# Nanobody contacts on the monooxygenase YcnE

This site on YcnE, a monooxygenase from Pseudomonadota, poses a problem of mixed chemistry. Its largely helical surface places acidic and basic side chains among alanines and prolines, so a binder must cover small nonpolar patches while compensating any charged group that it pulls away from water. All structures and binding effects described here come from computation, not from measurement.

Target sequence: MATHMKTTALLKARPGKEGELIALLRSLASNSRSEPGNLRWDLWQDQHDETTFIIDELYSDIDSVQAHRATPHFRNYTSRINELATRTAVTSRPLDVVS

Starting nanobody (VHH): EVQLVESGGGVVQPGGSLRLSCAASGFTSSSGVMYWYRQAAGIERELIASITSGGRTNYVDSVKGRFTISRDNSENTMYLQMNSLRAEDTGLYYCAKLPEGVYLDDDDDFDLLAVWGQGTLVTVSS

Structure prediction before any mutation:
Amino acid sequence: MATHMKTTALLKARPGKEGELIALLRSLASNSRSEPGNLRWDLWQDQHDETTFIIDELYSDIDSVQAHRATPHFRNYTSRINELATRTAVTSRPLDVVS
Amino acid sequence: EVQLVESGGGVVQPGGSLRLSCAASGFTSSSGVMYWYRQAAGIERELIASITSGGRTNYVDSVKGRFTISRDNSENTMYLQMNSLRAEDTGLYYCAKLPEGVYLDDDDDFDLLAVWGQGTLVTVSS
Repeated sequence: MATHMKTTALLKARPGKEGELIALLRSLASNSRSEPGNLRWDLWQDQHDETTFIIDELYSDIDSVQAHRATPHFRNYTSRINELATRTAVTSRPLDVVS
Repeated sequence: EVQLVESGGGVVQPGGSLRLSCAASGFTSSSGVMYWYRQAAGIERELIASITSGGRTNYVDSVKGRFTISRDNSENTMYLQMNSLRAEDTGLYYCAKLPEGVYLDDDDDFDLLAVWGQGTLVTVSS
């Protein structure tokens, strides 16, 4: 059976880059949500630190994650993101998840 | 040794159709995503479509509605049906697949990690 895959990313905007970062992330969100294998793509902002963001992604299976990472919108994002933010991302399989 | 072999390219008039094939050999399974790329003269290869082993497809906007990707896992073969061809569709068409056990990470270079075919030429004349 196919196993859902989750990507969680933590981003901290570089000084003065918050506006550009949000614009890039919103474009990525729109394109990612259009992918057949994408089940969720949500952007969250830290309640106290407006320069800190979380991306919450969910995909139908590992192949859907692989397809996502090959898209032009993802490649454009990775080509530009390090100028705008520091980023840590983890792709995870379910360990103890309520459906 | 793992190999991908494209076929089906040729010369066609604008508005015409072609069907490309990509036969995969040397892989132990038919799992994993398969991709079609194209390369016009003087330009880097660009992704145009992908398909998962479960049949989920992705297309870039420039081919959406005109191209259909499919695969036959029992034959380990991928296809690209190209309809309503235009002059700008002219180029070398490559199939690609990541080696077994290799997963693309955020910072990886797909071009360096993937297995590539030799390409099949599509020319839309006029």

Numbering runs sequentially along each chain and follows no antibody scheme. Each step edits the binder and is compared with the reference, meaning the best design so far.

## CDR3 and CDR1 around the target helix

Step 1 is Leu98→Val in CDR3, where the leucine only grazes target Gln66. The predicted effect is unfavorable for binding. The variant cannot be placed reliably, and so slight a contact hardly explains the loss; leucine may instead support the loop's shape.

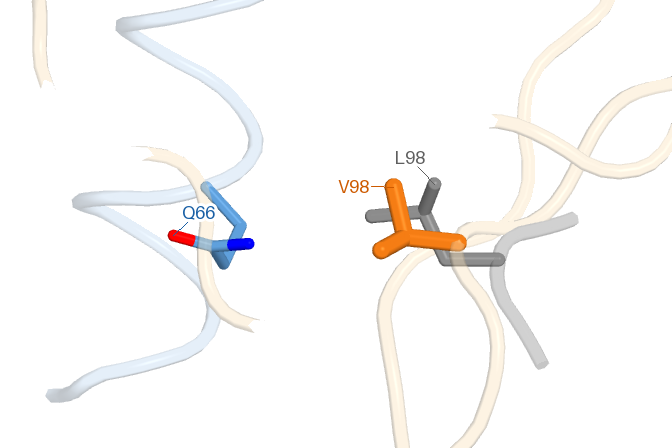
Leu98→Val beside target Gln66, with the old side chain gray, the new one orange and target residues blue. Dashes in these pictures mark polar contacts in a single prediction; only those that persist from model to model count as bonds in the text.

Step 2, Asp111→Glu, lengthens a CDR3 acid that has no steady target contact. It leaves the nanobody an about equally good binder in the prediction. Glutamate finds no steady partner either, and the reference stands.

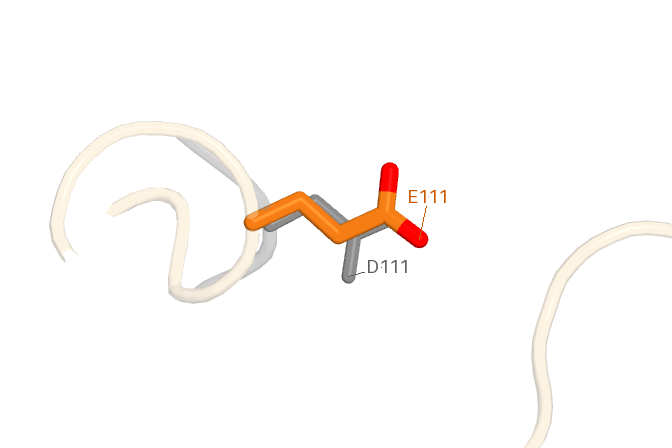
Asp111→Glu, with no target residue close enough to draw.

For step 3, consider Val33→Pro in CDR1, where valine rests against target Asp63. Predicted affinity falls sharply, and no dependable pose emerges. Proline removes a backbone NH and restricts the chain, which may distort this part of CDR1.

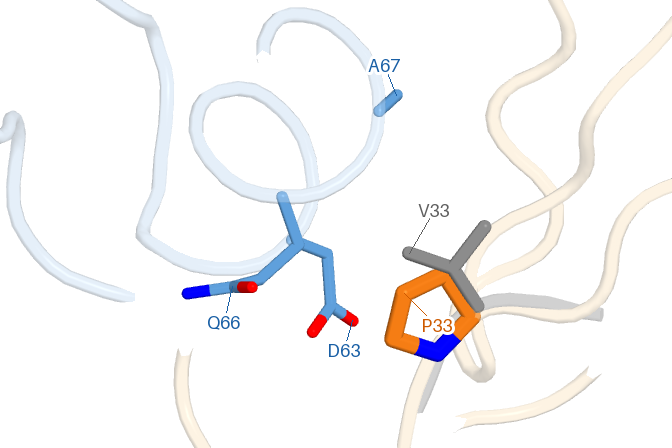
Val33→Pro near target Asp63, Gln66 and Ala67.

## The three loops across the helical face

Step 4 pairs Ser50→Asn in CDR2 with Asp106→Asn in CDR3. The serine brushes target Ala67, while the aspartate forms salt bridges with target Arg69 and Arg87 and lies against Phe74. The modelled complex is likely looser than the reference, with uncertain geometry. Losing the charge between two arginines is a plausible cause, though the edits are not separated.

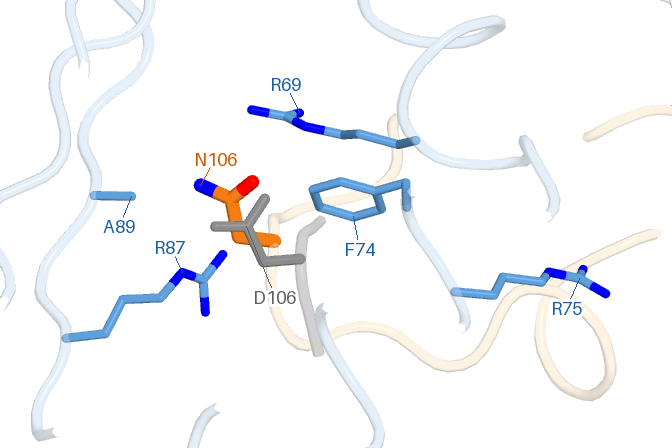
Asp106→Asn among target Arg69, Phe74, Arg75 and Arg87.

Step 5 is Leu104→Pro. This CDR3 leucine lies against target Arg69 and Ala70, and its backbone hydrogen-bonds to target Gln66 and Arg69. The computed effect is strongly unfavorable. New contacts cannot be assigned, but proline cannot donate a backbone hydrogen bond and probably disrupts that pairing.

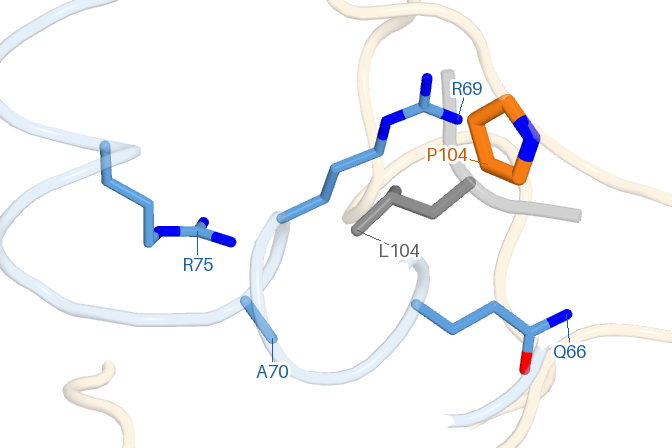
Leu104→Pro beside target Gln66, Arg69 and Ala70.

Step 6, Val33→Ala, trims the side chain that meets target Asp63. It leaves a weaker predicted binder whose placement is unclear. Since alanine is easy on the backbone, the result suggests that valine's bulk itself contributes.

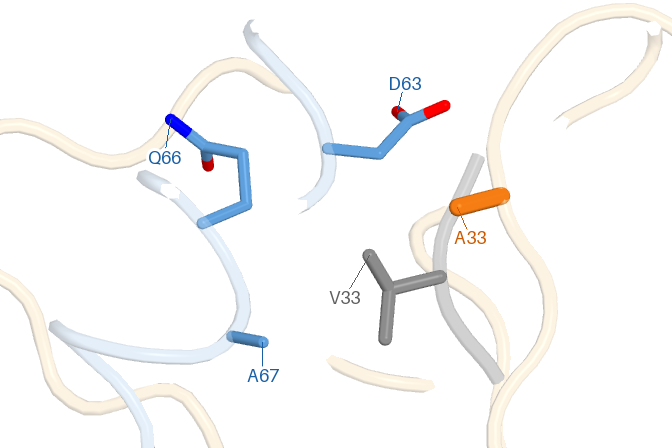
Val33→Ala near target Asp63, Gln66 and Ala67.

In step 7, consider Arg56→Glu with Asn58→Arg, both in CDR2. Arg56 skims target Pro36, Gly37, Ser60, Asp61 and Ser64, and Asn58 lightly touches target Glu35 and Pro36. Computed affinity is lowered, with no trustworthy pose. A glutamate near target Asp61 could be repelled, but either edit may be responsible.

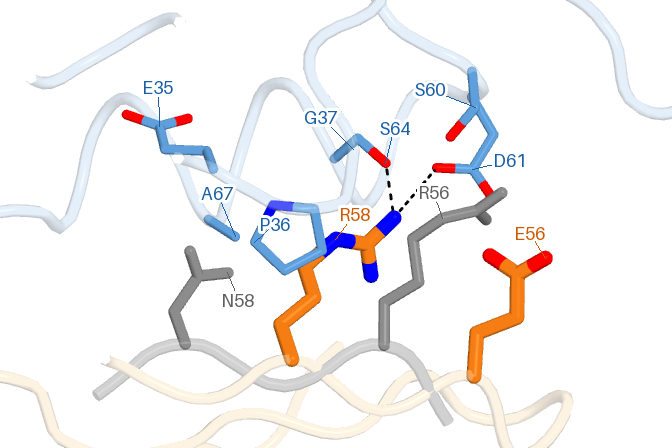
Arg56→Glu and Asn58→Arg near target Glu35, Pro36, Asp61 and Ser64.

Step 8 combines Val33→Ala and Leu98→Pro, changing the contact with target Asp63 and the faint one with target Gln66. The complex is predicted to be far looser, and its arrangement is unresolved. The loss exceeds that from Val33→Ala alone, so proline probably adds a penalty, perhaps by bending the base of CDR3.

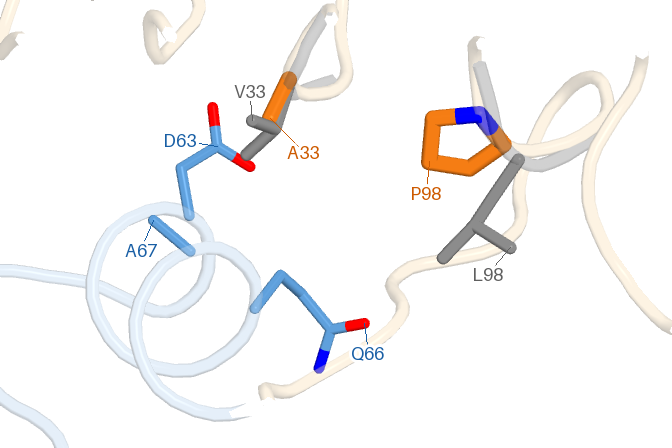
Val33→Ala and Leu98→Pro laid onto the reference pose, with target Asp63, Gln66 and Ala67.

Step 9, Leu104→Tyr, puts an aromatic ring where leucine meets target Arg69 and Ala70. The expected effect on binding is strongly unfavorable, and the model settles on no clear pose. Tyrosine keeps its backbone NH, so the likelier problem is a ring too large to let the loop sit close.

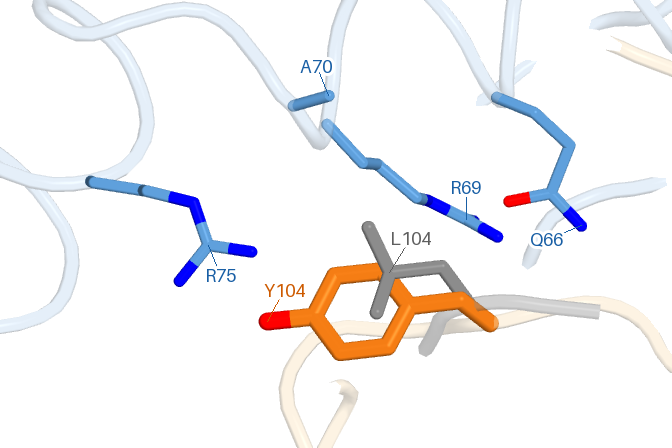
Leu104→Tyr beside target Gln66, Arg69, Ala70 and Arg75.

Step 10 is Gly32→Arg, at a CDR1 glycine in marginal contact with target Asp63. It leaves a much weaker binder by prediction. No reliable structure supports a salt bridge to that acid; the position may need glycine's small size or backbone freedom.

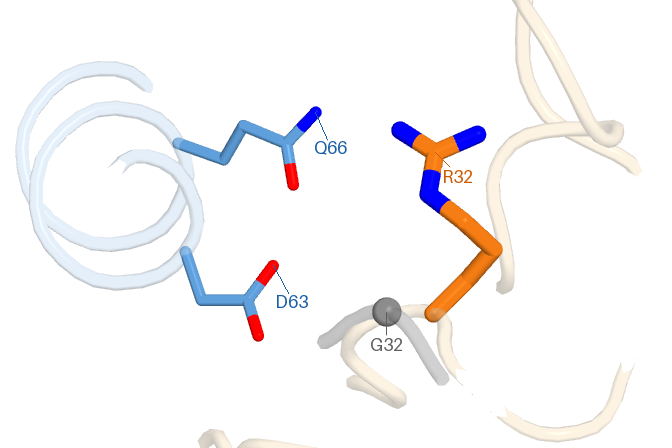
Gly32→Arg near target Asp63 and Gln66.

For step 11, consider Asn58→Ser with Asp105→Gly. The asparagine grazes target Glu35 and Pro36, and the CDR3 aspartate forms a salt bridge with target Arg69. Modelled affinity is lowered, and the new contacts are uncertain. Glycine gives up the charge and may loosen the loop, although this step alone cannot apportion the loss.

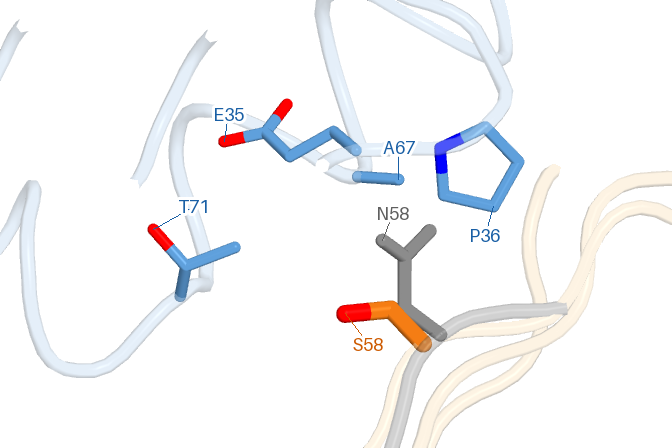
Asn58→Ser near target Glu35, Pro36, Ala67 and Thr71.

Step 12 is Tyr35→His in CDR1. The tyrosine hydrogen-bonds to the backbone of target Gln66 and covers target Ala70. The computed complex is likely looser than the reference and has no well-defined pose. The shorter histidine probably cannot serve both contacts.

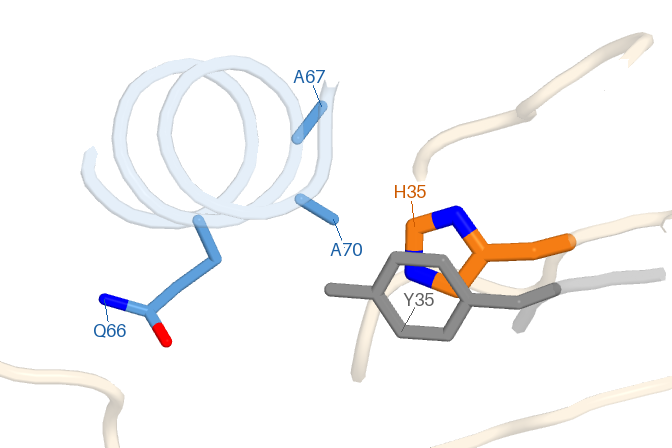
Tyr35→His beside target Gln66, Ala67 and Ala70.

## The rim and center of the interface

Step 13 combines Thr57→Pro in CDR2 with Asp111→Glu. The threonine just reaches target Pro36, and the aspartate has no steady partner. The predicted effect is favorable, and both edits enter the reference. Contacts at both positions are unchanged and do not explain the gain. Because Asp111→Glu alone is neutral, proline is the likelier source, perhaps by holding CDR2 in a suitable shape.

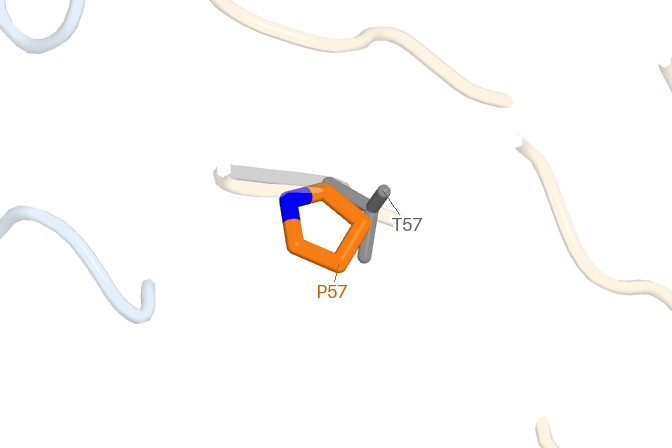
Thr57→Pro, with no target residue close enough to draw.

Step 14 joins Val33→Pro and Leu104→Pro, at residues that together meet target Asp63, Gln66, Arg69 and Ala70. The pair leaves a far weaker predicted binder with no credible pose. Each proline is costly alone, and both probably distort backbone that faces the helix.

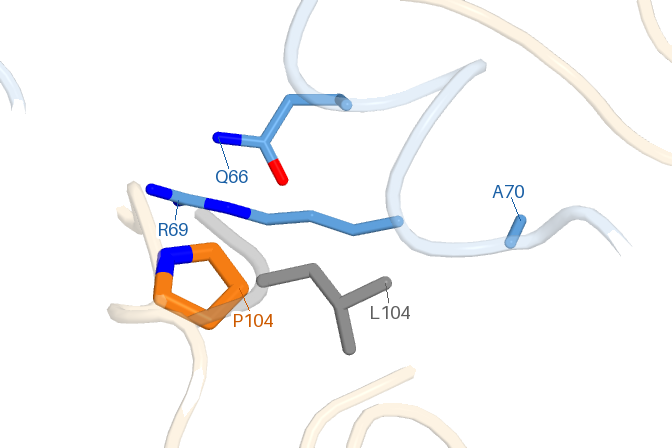
Leu104→Pro beside target Gln66, Arg69 and Ala70.

In step 15, consider Thr52→Leu with Asp106→Ile. The CDR2 threonine sits against target Asp63, while the aspartate bridges target Arg69 and Arg87 and touches Phe74. Expected affinity drops steeply, and the variant cannot be positioned with confidence. Both edits bring nonpolar groups toward charged residues, and isoleucine cannot form the salt bridges, so either could contribute.

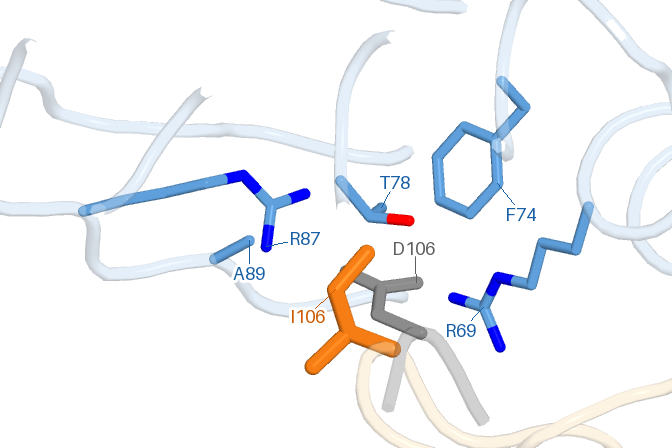
Asp106→Ile among target Arg69, Phe74, Thr78 and Arg87.

## CDR2 near target Pro36 and Ala67

Step 16 is Asn58→Ser alone, where asparagine lightly touches target Glu35, Pro36 and Thr71. The modelled complex is likely no different in strength, so the reference stands. Serine settles against target Pro36 without evident benefit. This points to Asp105→Gly as the costly edit in step 11, although the reference has since changed.

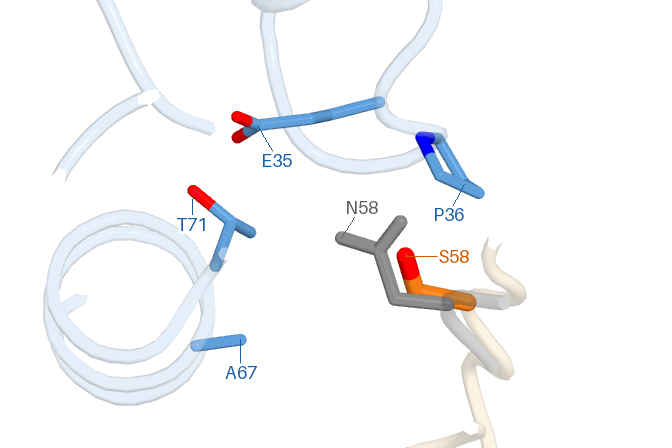
Asn58→Ser with target Glu35, Pro36, Ala67 and Thr71.

Step 17 is Arg56→Leu. In the current reference, the arginine lies over target Pro36 and Gly37 and forms a salt bridge with target Asp61. The computed effect is strongly favorable, and the edit is carried forward. Leucine retains only the contact with target Pro36. A compact nonpolar side chain probably suits that ring, whereas the salt bridge may barely repay the cost of desolvating and immobilizing arginine.

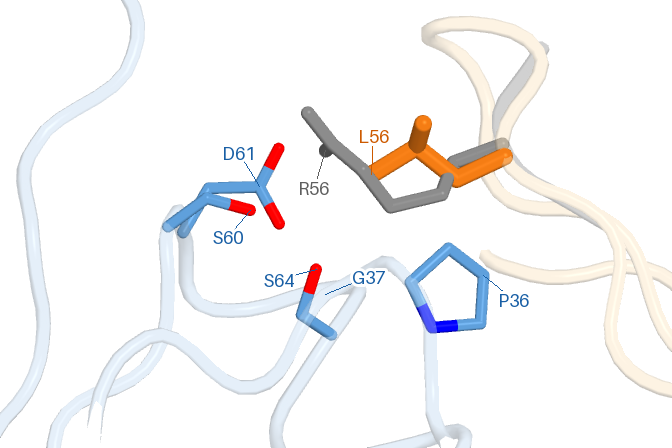
Arg56→Leu near target Pro36, Gly37 and Asp61.

Step 18, Asn58→Trp, enlarges a residue that now skims target Glu35, Pro36 and Ala67. It leaves a stronger predicted binder, which becomes the reference. Tryptophan lies against target Glu35, Thr71 and Pro72. Elsewhere, binder Val33 gains contact with target Ala67, and binder Val60 loses contact with target Pro72. The broad ring probably covers surface that asparagine and serine are too small to span.

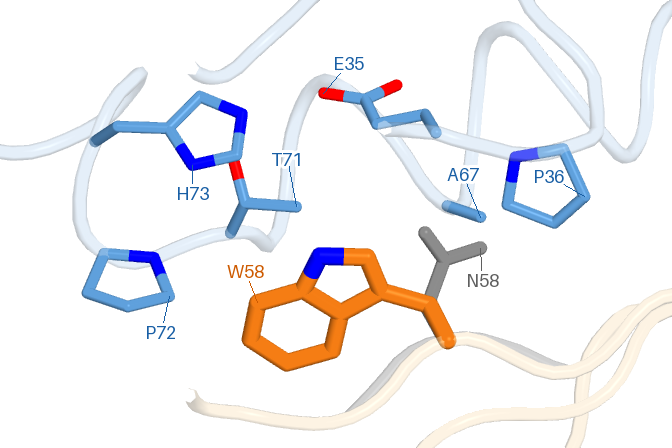
Asn58→Trp among target Glu35, Pro36, Thr71 and Pro72.

For step 19, consider Ser50→Tyr, where serine brushes target Ala67. Predicted affinity is neither clearly raised nor lowered, and the edit is not kept. Tyrosine presses against that alanine, but binder Leu47 loses target Ala70, binder Trp58 loses target Thr71, and binder Asp108 loses its backbone hydrogen bond to target Arg75. The gain and losses plausibly cancel.

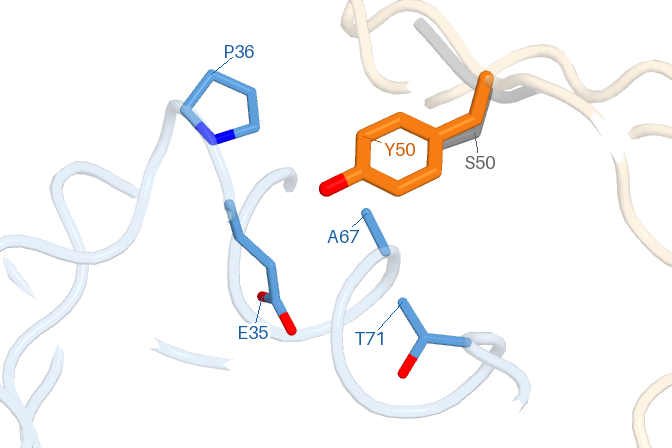
Ser50→Tyr near target Glu35, Pro36, Ala67 and Thr71.

## The whole interface

The best design is the reference from step 18. It carries Arg56→Leu, Thr57→Pro, Asn58→Trp and Asp111→Glu, has a confidently modelled interface, and is predicted to bind far better than the start.

Its sequence: EVQLVESGGGVVQPGGSLRLSCAASGFTSSSGVMYWYRQAAGIERELIASITSGGLPWYVDSVKGRFTISRDNSENTMYLQMNSLRAEDTGLYYCAKLPEGVYLDDDDDFELLAVWGQGTLVTVSS

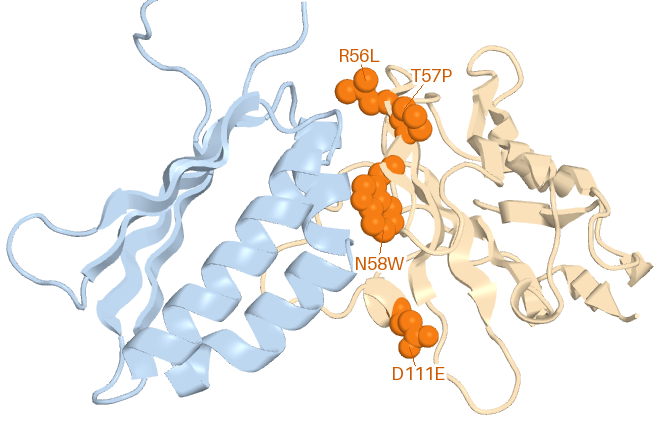
The final complex, with the target pale blue, the binder pale orange and side chains that differ from the start as orange spheres.

The predictions favor a close, partly polar fit along the target helix. In CDR3, that means leucine at 104, with its backbone bonded to target Gln66 and Arg69, and an acid at 106 between target Arg69 and Arg87. Binder Asp105 also appears worth keeping, although in the final model it makes a backbone hydrogen bond to target Arg75 in place of its earlier salt bridge. In CDR1, they favor glycine at 32, valine at 33 against target Asp63 and Ala67, and tyrosine at 35 over target Ala70. Binder Thr52 and Ser53 meet target Asp63, and binder Tyr103 meets target Ile62 and Gln66, but none is tested alone.

In CDR2, the predictions favor nonpolar coverage: leucine at 56 on target Pro36, tryptophan at 58 reaching target Thr71 and Pro72, and probably proline between them. Extra bulk at binder position 50 brings no net benefit. They disfavor proline at 33 or 104, tyrosine at 104, arginine at 32, smaller side chains at 33, 35 or 98, and probably any loss of the acids at 105 and 106.